# A Minibinder for the Endoribonuclease YbeY

The target is the bacterial endoribonuclease YbeY.

Target sequence: MSNTCVINYSVPVSLNFDTELFVNYLCTSLTITNSFFEFTFVSVPAICDMHRVQLNDASETDIITFNLTEAPLSTLSGLIGDIYICPDIANHHARELNHSLDIEIQTLITHGILHILGYDDQNVADKKLMFAKQDHLVANYQ

Starting minibinder sequence: MTTEEILKLNKFLAVKIITMNYKRYGEEISDDPDEILAVVKEATLSEDGKKLTVIFILKNGEELEAIAQ

Here is the predicted structure of the unmutated complex.
């Protein structure tokens, strides 16, 4: 039942929480097992370039998620996720929302993992469910 | 999304699938990344342009799905 979490820093980020411990908390709370998640913190130009190349949209985004899970028959075991987060854009959004960078990064990590679990934010009802789950998980960690 | 854009993204996603399988299982999955190179079977971009789904066929005949969003 072991999970693997790899954190890469292409840019520095100053956080007052342990990112690996937070991912472990999420996996325990969500009953995720035997899964591999890699998170990479990247610059604004880097994430915009990825957004342009992958989705033909050069606009800013704070997160890009790749679900690379080989067999989607099981939603809680054998997940493979590659997640990119831009801390500078996240910090801007945290200031607009009047909460800390820590909370915003925790929210983005949760958002990425929920996408890999199959949560969807393309319609209003699904978005409401996903964001409620995000908010609950982040609040419960505090 | 045009065919040329899908082919360029295919290379990017194929590399990610290979790299992530390497990291999860170490080199025991493949000694030669070129032996597991994917061929794109399908690529679908959602109507809002925010979700790309690609299905690869590996050289061993297996199909893998990758989602970018």

Every structure and every verdict on binding given here was computed from modelled interfaces; none was measured.

1. The first variant carried two mutations, N to Y at position 21 and E to R at position 47. N21, on the binder's first helix, only grazed target I80, while E47, on the first strand, had no steady partner. Predicted binding was improved, and both mutations entered the parent sequence. Y21 now packed against target E70, and the R47 side chain hydrogen-bonded to the backbone of target L55. The binder also shifted its pose, so the gain cannot be assigned to either mutation. A plausible reason is that two larger side chains reached target surface that the old ones had missed.

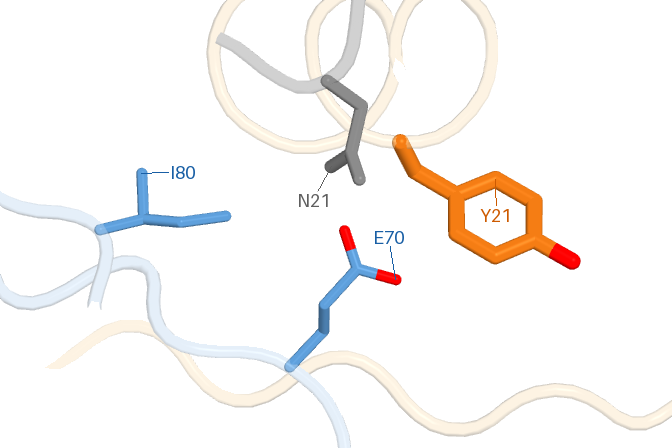
N21Y in close-up, with the old side chain in gray, the new one in orange and target residues E70 and I80 in blue. Each close-up shows one of several predicted models, with close polar atoms joined by dashes; a bond that most other predictions lack is treated as absent in the text.

2. The next variant changed E to A at position 65, on the third strand, where the glutamate lay lightly against target N67, L68 and T69. Predicted affinity was essentially unchanged, and the parent sequence stayed as it was. A65 kept the same slight contacts and added a faint one to E70. The glutamate's charge had probably been doing little there.

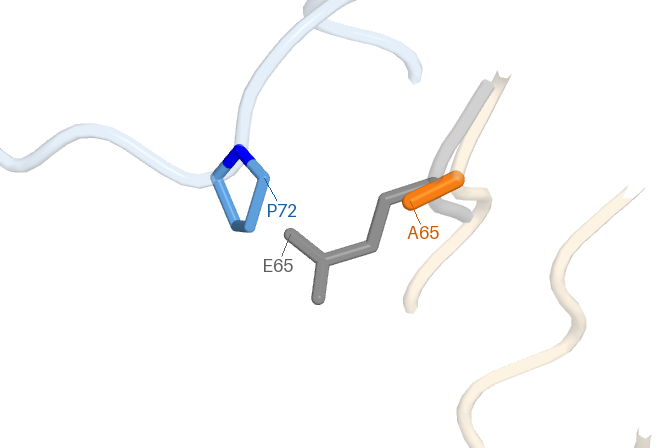
E65A on the third strand, shown with target residue P72.

3. Two neighbors on the first helix were mutated together: M to F at position 20 and Y to N at position 21. M20 had packed against target F36 and I80, and Y21 against target E70. The pair was predicted to impair binding, and the parent sequence was retained. The model gave no reliable placement for the new side chains, so their contacts cannot be read. Losing the flexible methionine, the tyrosine ring or both may have mattered; the variant does not separate them.

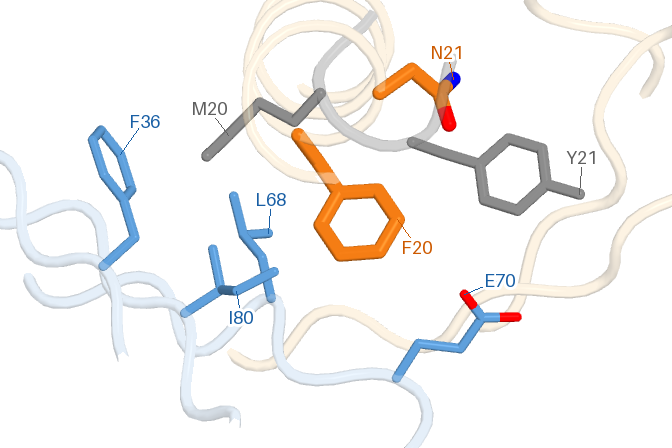
M20F and Y21N on the first helix, near target residues F36, L68, E70 and I80.

4. This variant combined F to Y at position 12, on the first helix, with Q to K at position 69, at the end of the third strand. F12 had packed against target Q54, F66 and Y84. Q69 had packed against and hydrogen-bonded to target H115, and its backbone had paired with that of T65. The combination was computed to be strongly unfavorable and was not kept. No trustworthy pose emerged. Lysine brings a positive charge in place of a neutral amide, which may have disturbed the site around H115, but the tyrosine could equally have contributed.

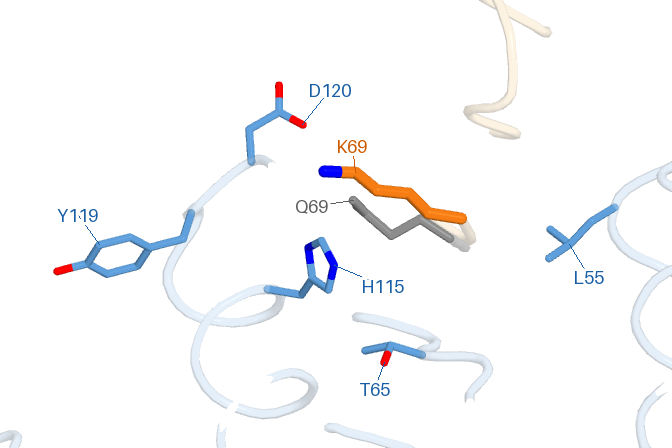
Q69K at the end of the third strand, with target residues L55, T65, H115, Y119 and D120.

5. A single mutation followed, Y to H at position 25, near the end of the first helix, where the tyrosine made only marginal contact with target E70. Predicted affinity was higher, and H25 joined the parent sequence. The histidine itself touched E70 no more than the tyrosine had. The change appeared next door, where binder R24 formed a salt bridge with E70. Perhaps the smaller ring left the arginine more room.

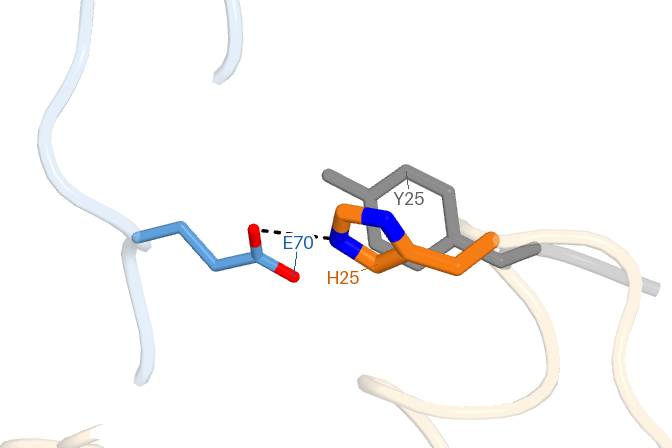
Y25H on the first helix, beside target residue E70.

6. Three mutations came together: L to Q at position 13, L to V at position 52 and E to Q at position 65. L13, on the first helix, had packed against target F66; L52, on the second strand, against target L55; and E65 lightly touched N67, L68 and T69. The variant was predicted to bind much more tightly, and all three became part of the parent sequence. Q13 still packed against F66, reached L68 and hydrogen-bonded to target Q54, D82 and Y84. V52 and Q65 kept their earlier contacts, and the R24 salt bridge with E70 disappeared. The polar amide at position 13 offers the likeliest explanation, since it suits polar neighbors that leucine could not satisfy, but no variant tested it alone.

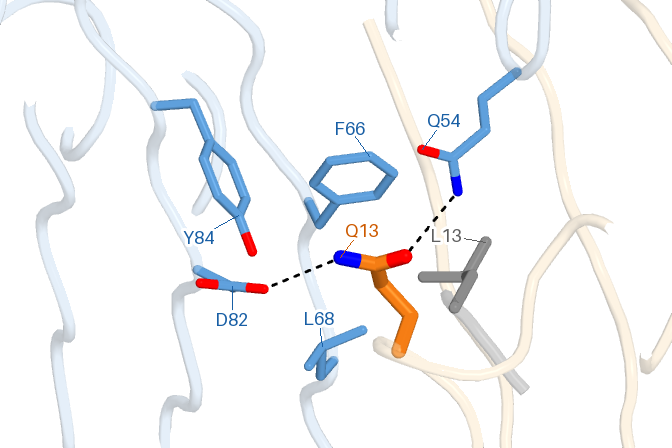
L13Q on the first helix, with target residues Q54, F66, L68, D82 and Y84.

7. Here K became S at position 16, on the first helix, and A became M at position 68, on the third strand. K16 had formed salt bridges with target E38 and D82 and packed against L68. A68 had packed against target L55 and F66. Predicted binding was sharply reduced, and the parent sequence stood. S16 kept only a faint contact with L68, while M68 held the same two partners as the alanine. The likely cause is the lost positive charge facing two acids, though the bulkier methionine may have added to the harm.

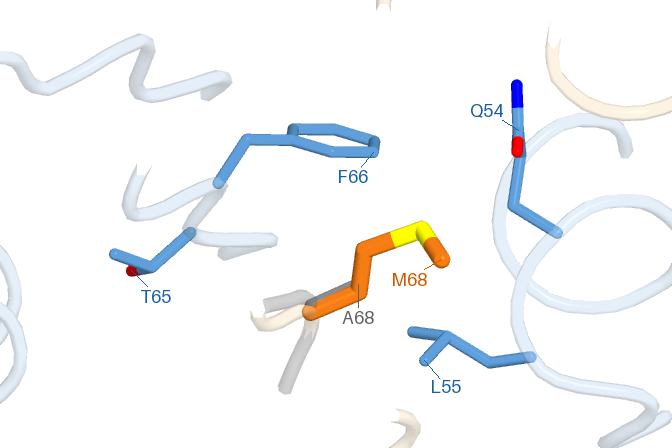
A68M on the third strand, with target residues Q54, L55, T65 and F66.

8. Three helix mutations were combined: K to G at position 16, I to T at position 17 and R to M at position 24. K16 made the salt bridges just described, I17 packed against target L68, and the R24 side chain hydrogen-bonded to the backbone of target N34 and G78 while packing against G78 and I80. The variant was computed to be far less favorable and was set aside. It had no dependable pose. Two positive charges were removed at once, which probably hurt, but the shares of the three mutations remain unknown.

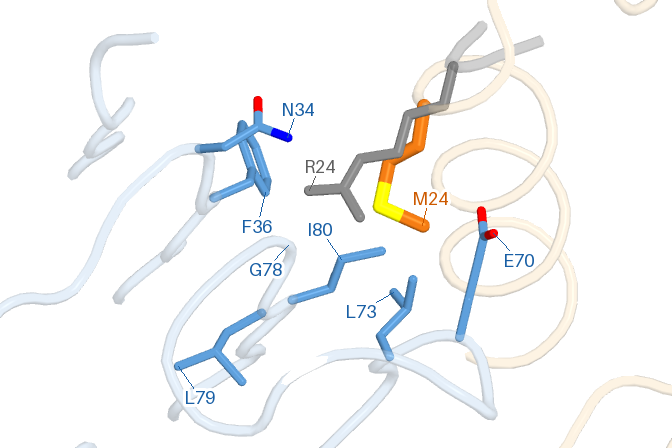
R24M laid onto the earlier design's pose, with target residues N34, F36, E70, L73, G78, L79 and I80.

9. D was changed to N at position 31, in a loop with no steady contact to the target. This variant was predicted to bind more weakly, so D31 remained. N31 also touched nothing. Elsewhere, Q13 lost its hydrogen bond to target Q54 and its packing on L68, and R24 lost its bond to the backbone of N34. The contacts do not show how a distant loop residue would cause this.

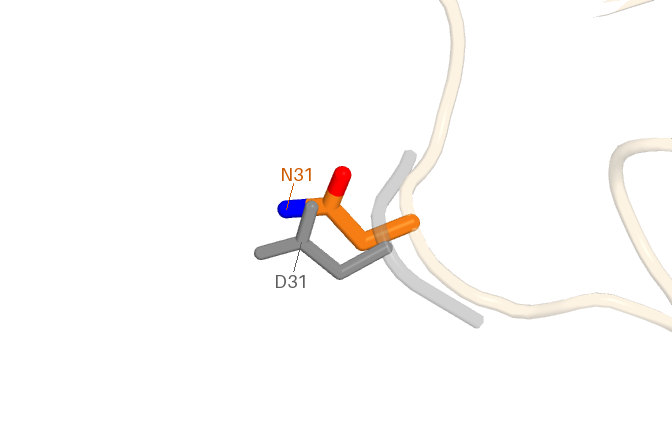
D31N in its loop, with no target residue close enough to be drawn.

10. Another loop residue, E27, went from E to L. It too had no steady contact with the target. Predicted binding was unchanged, and the glutamate was kept. L27 likewise made no lasting contact, which fits a position lying outside the interface.

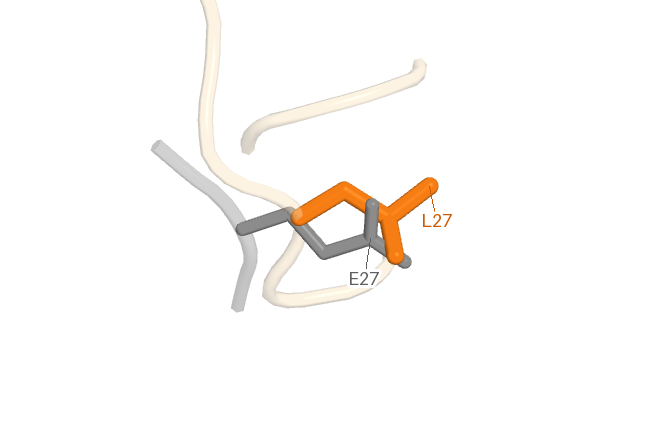
E27L in its loop, with no target residue close enough to be drawn.

11. Two alanines on the third strand were enlarged, A to L at position 66 and A to V at position 68. A66 had brushed target N67 and L68; A68 had packed against L55 and F66. The outcome was level with the parent sequence, which was not replaced. L66 now packed against F66 and L68, and V68 kept both of its partners, but Q13 lost its hydrogen bond to Q54 and its packing on L68. The added apolar contact may have been offset by those losses.

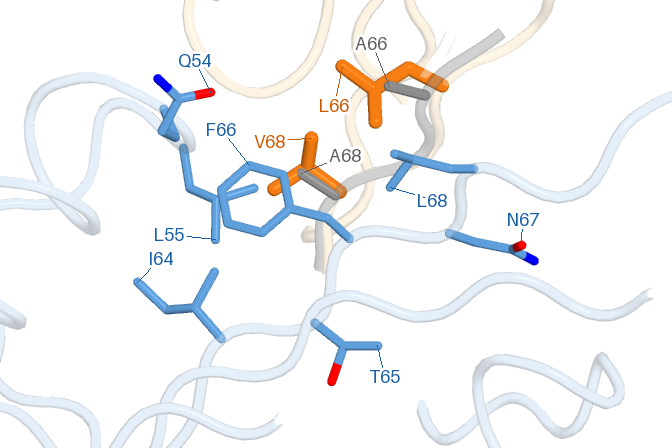
A66L and A68V on the third strand, with target residues Q54, L55, I64, T65, F66, N67 and L68.

12. Position 68 was then mutated alone, from A to E. The alanine's partners were again target L55 and F66. Predicted affinity was much lower, and A68 was retained. E68 actually touched more of the target, adding Q54 and I64. The probable fault is chemical: a negative charge was set among largely hydrophobic side chains.

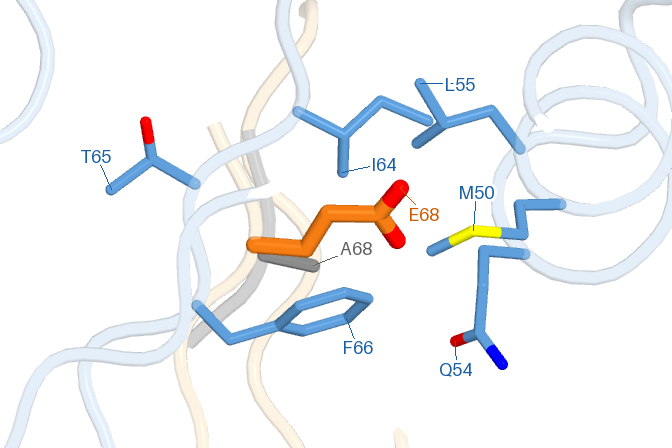
A68E on the third strand, with target residues M50, Q54, L55, I64, T65 and F66.

13. M was replaced by R at position 20, on the first helix, where the methionine packed against target F36 and I80. The mutation was predicted to impair binding and was not adopted. R20 lay against the same two residues, and R24 regained a salt bridge with E70, yet Q13 lost its contacts with Q54 and L68. A charged side chain is probably a poor match for an aromatic and an aliphatic partner.

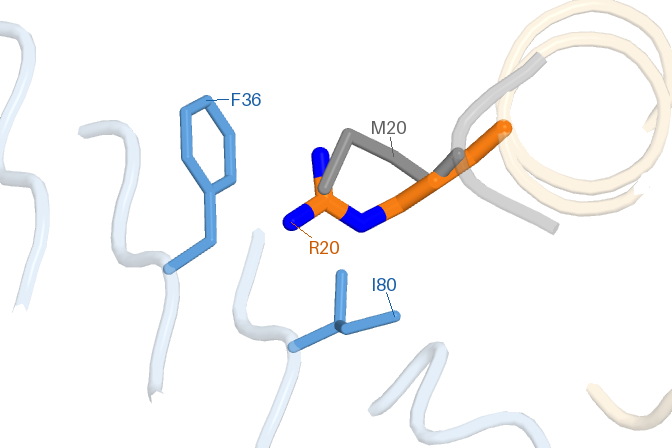
M20R on the first helix, with target residues F36 and I80.

14. The next mutation was I to E at position 17, on the same helix, where the isoleucine packed against target L68. It was computed to be unfavorable, and I17 stayed. E17 still packed against L68, so contact was not what was missing. A negative charge against a leucine is the likely problem.

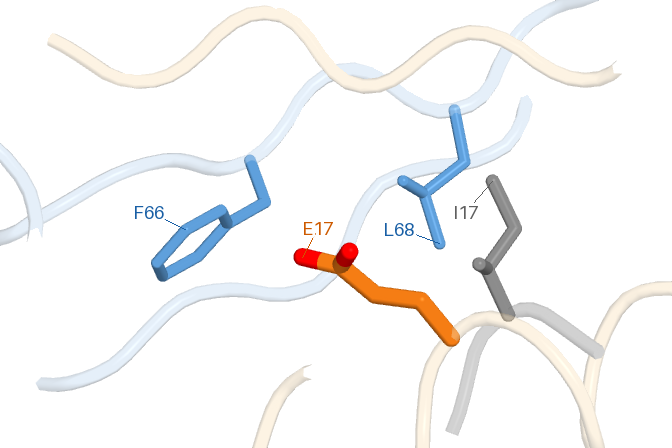
I17E, with the old binder laid onto the new pose, and target residues F66 and L68.

15. Three scattered mutations were tested together: F to K at position 12, D to I at position 48 and L to F at position 64. F12 now only skimmed target D82 and Y84, D48 skimmed Q122, and L64 skimmed E70. Predicted binding was reduced, and none was carried forward. F64 packed against E70, but K12 kept only a slight touch on Y84, and R24 lost its hydrogen bonds to the backbone of N34 and G78. The weakened R24 anchor may explain the result, though not which mutation was to blame.

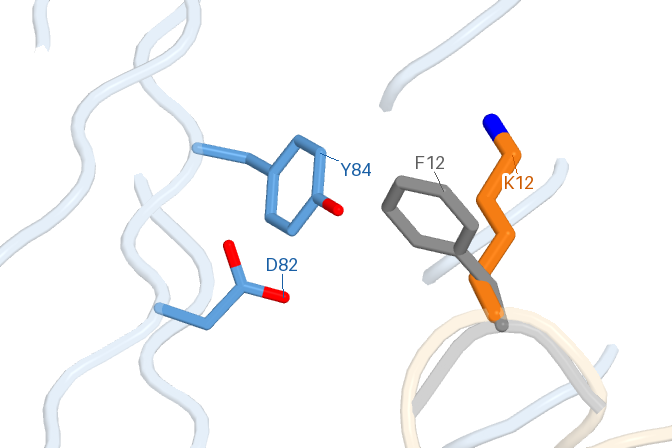
F12K on the first helix, with target residues D82 and Y84.

16. M to R at position 20 returned, now joined by I to T at position 57, on the second strand. M20 packed against F36 and I80 as before; I57 had no steady target contact. The pair was predicted to bind more weakly, and the parent sequence held. R20 again covered F36 and I80, while T57 touched nothing. The same mismatch of charge with hydrophobic partners would account for this.

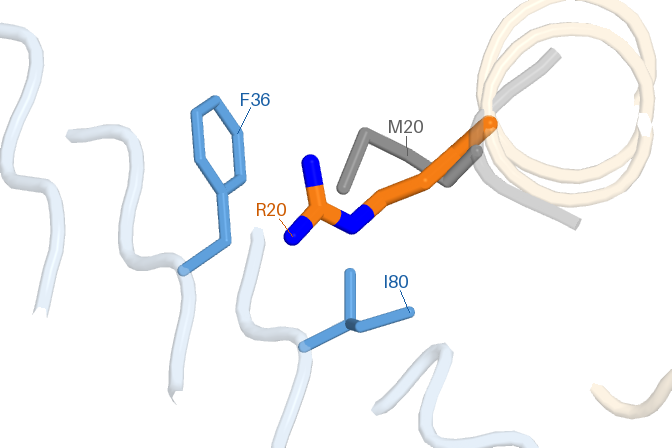
M20R, from the variant that also carries I57T, with target residues F36 and I80.

17. Finally, I was changed to A at position 17, where the isoleucine packed against target L68. Predicted binding was improved, and A17 was accepted. The alanine scarcely met L68, and K16 no longer packed there, but the Q65 side chain gained a hydrogen bond to the backbone of T69. Perhaps a small apolar residue eased the fit where a bulky one was not needed.

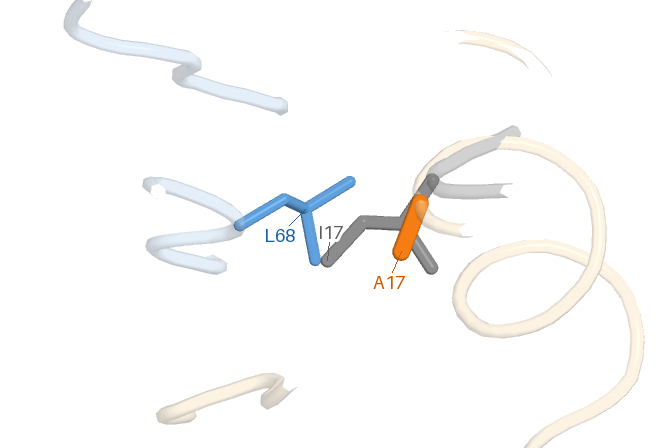
I17A on the first helix, with target residue L68.

This last variant was the best of all, with predicted binding far better than that of the starting sequence. It carries Q13, A17, Y21, H25, R47, V52 and Q65.

Final sequence: MTTEEILKLNKFQAVKAITMYYKRHGEEISDDPDEILAVVKEATLSRDGKKVTVIFILKNGEELQAIAQ

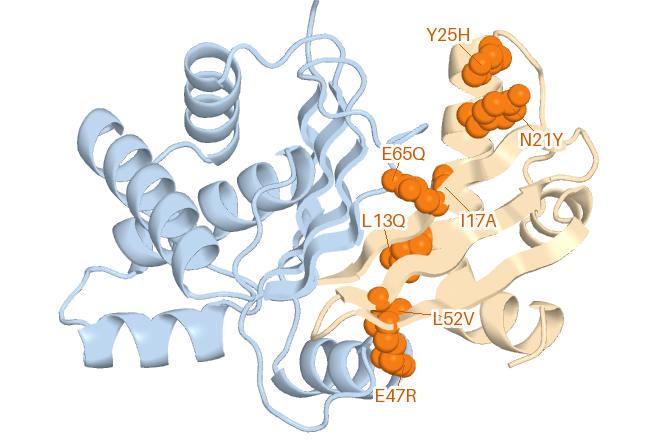
The whole final complex, with the target in pale blue, the binder in pale orange and the side chains that differ from the start as orange spheres.

For this face of YbeY, the predictions favor a first helix that mixes charge, polarity and modest bulk. Position 16 appears to need a positive side chain for target E38 and D82; both replacements there fared very badly, though always alongside other mutations. R24, bound to the backbone of G78, also seems worth keeping, with the same caution. Position 20 favors methionine against F36 and I80, and arginine is best avoided. Position 13 probably favors glutamine near Q54 and D82, although it was never tested alone. Position 17 favors a small apolar residue over a larger or acidic one beside L68.

On the third strand, position 68 favors a small apolar residue against L55 and F66, and a negative charge there should be avoided. Q69, which meets H115, is probably best left alone. Positions 27 and 65 look tolerant, but D31 warns that a residue without contacts is not always free to change. Above all, more contact did not guarantee better predicted binding: the chemistry had to match.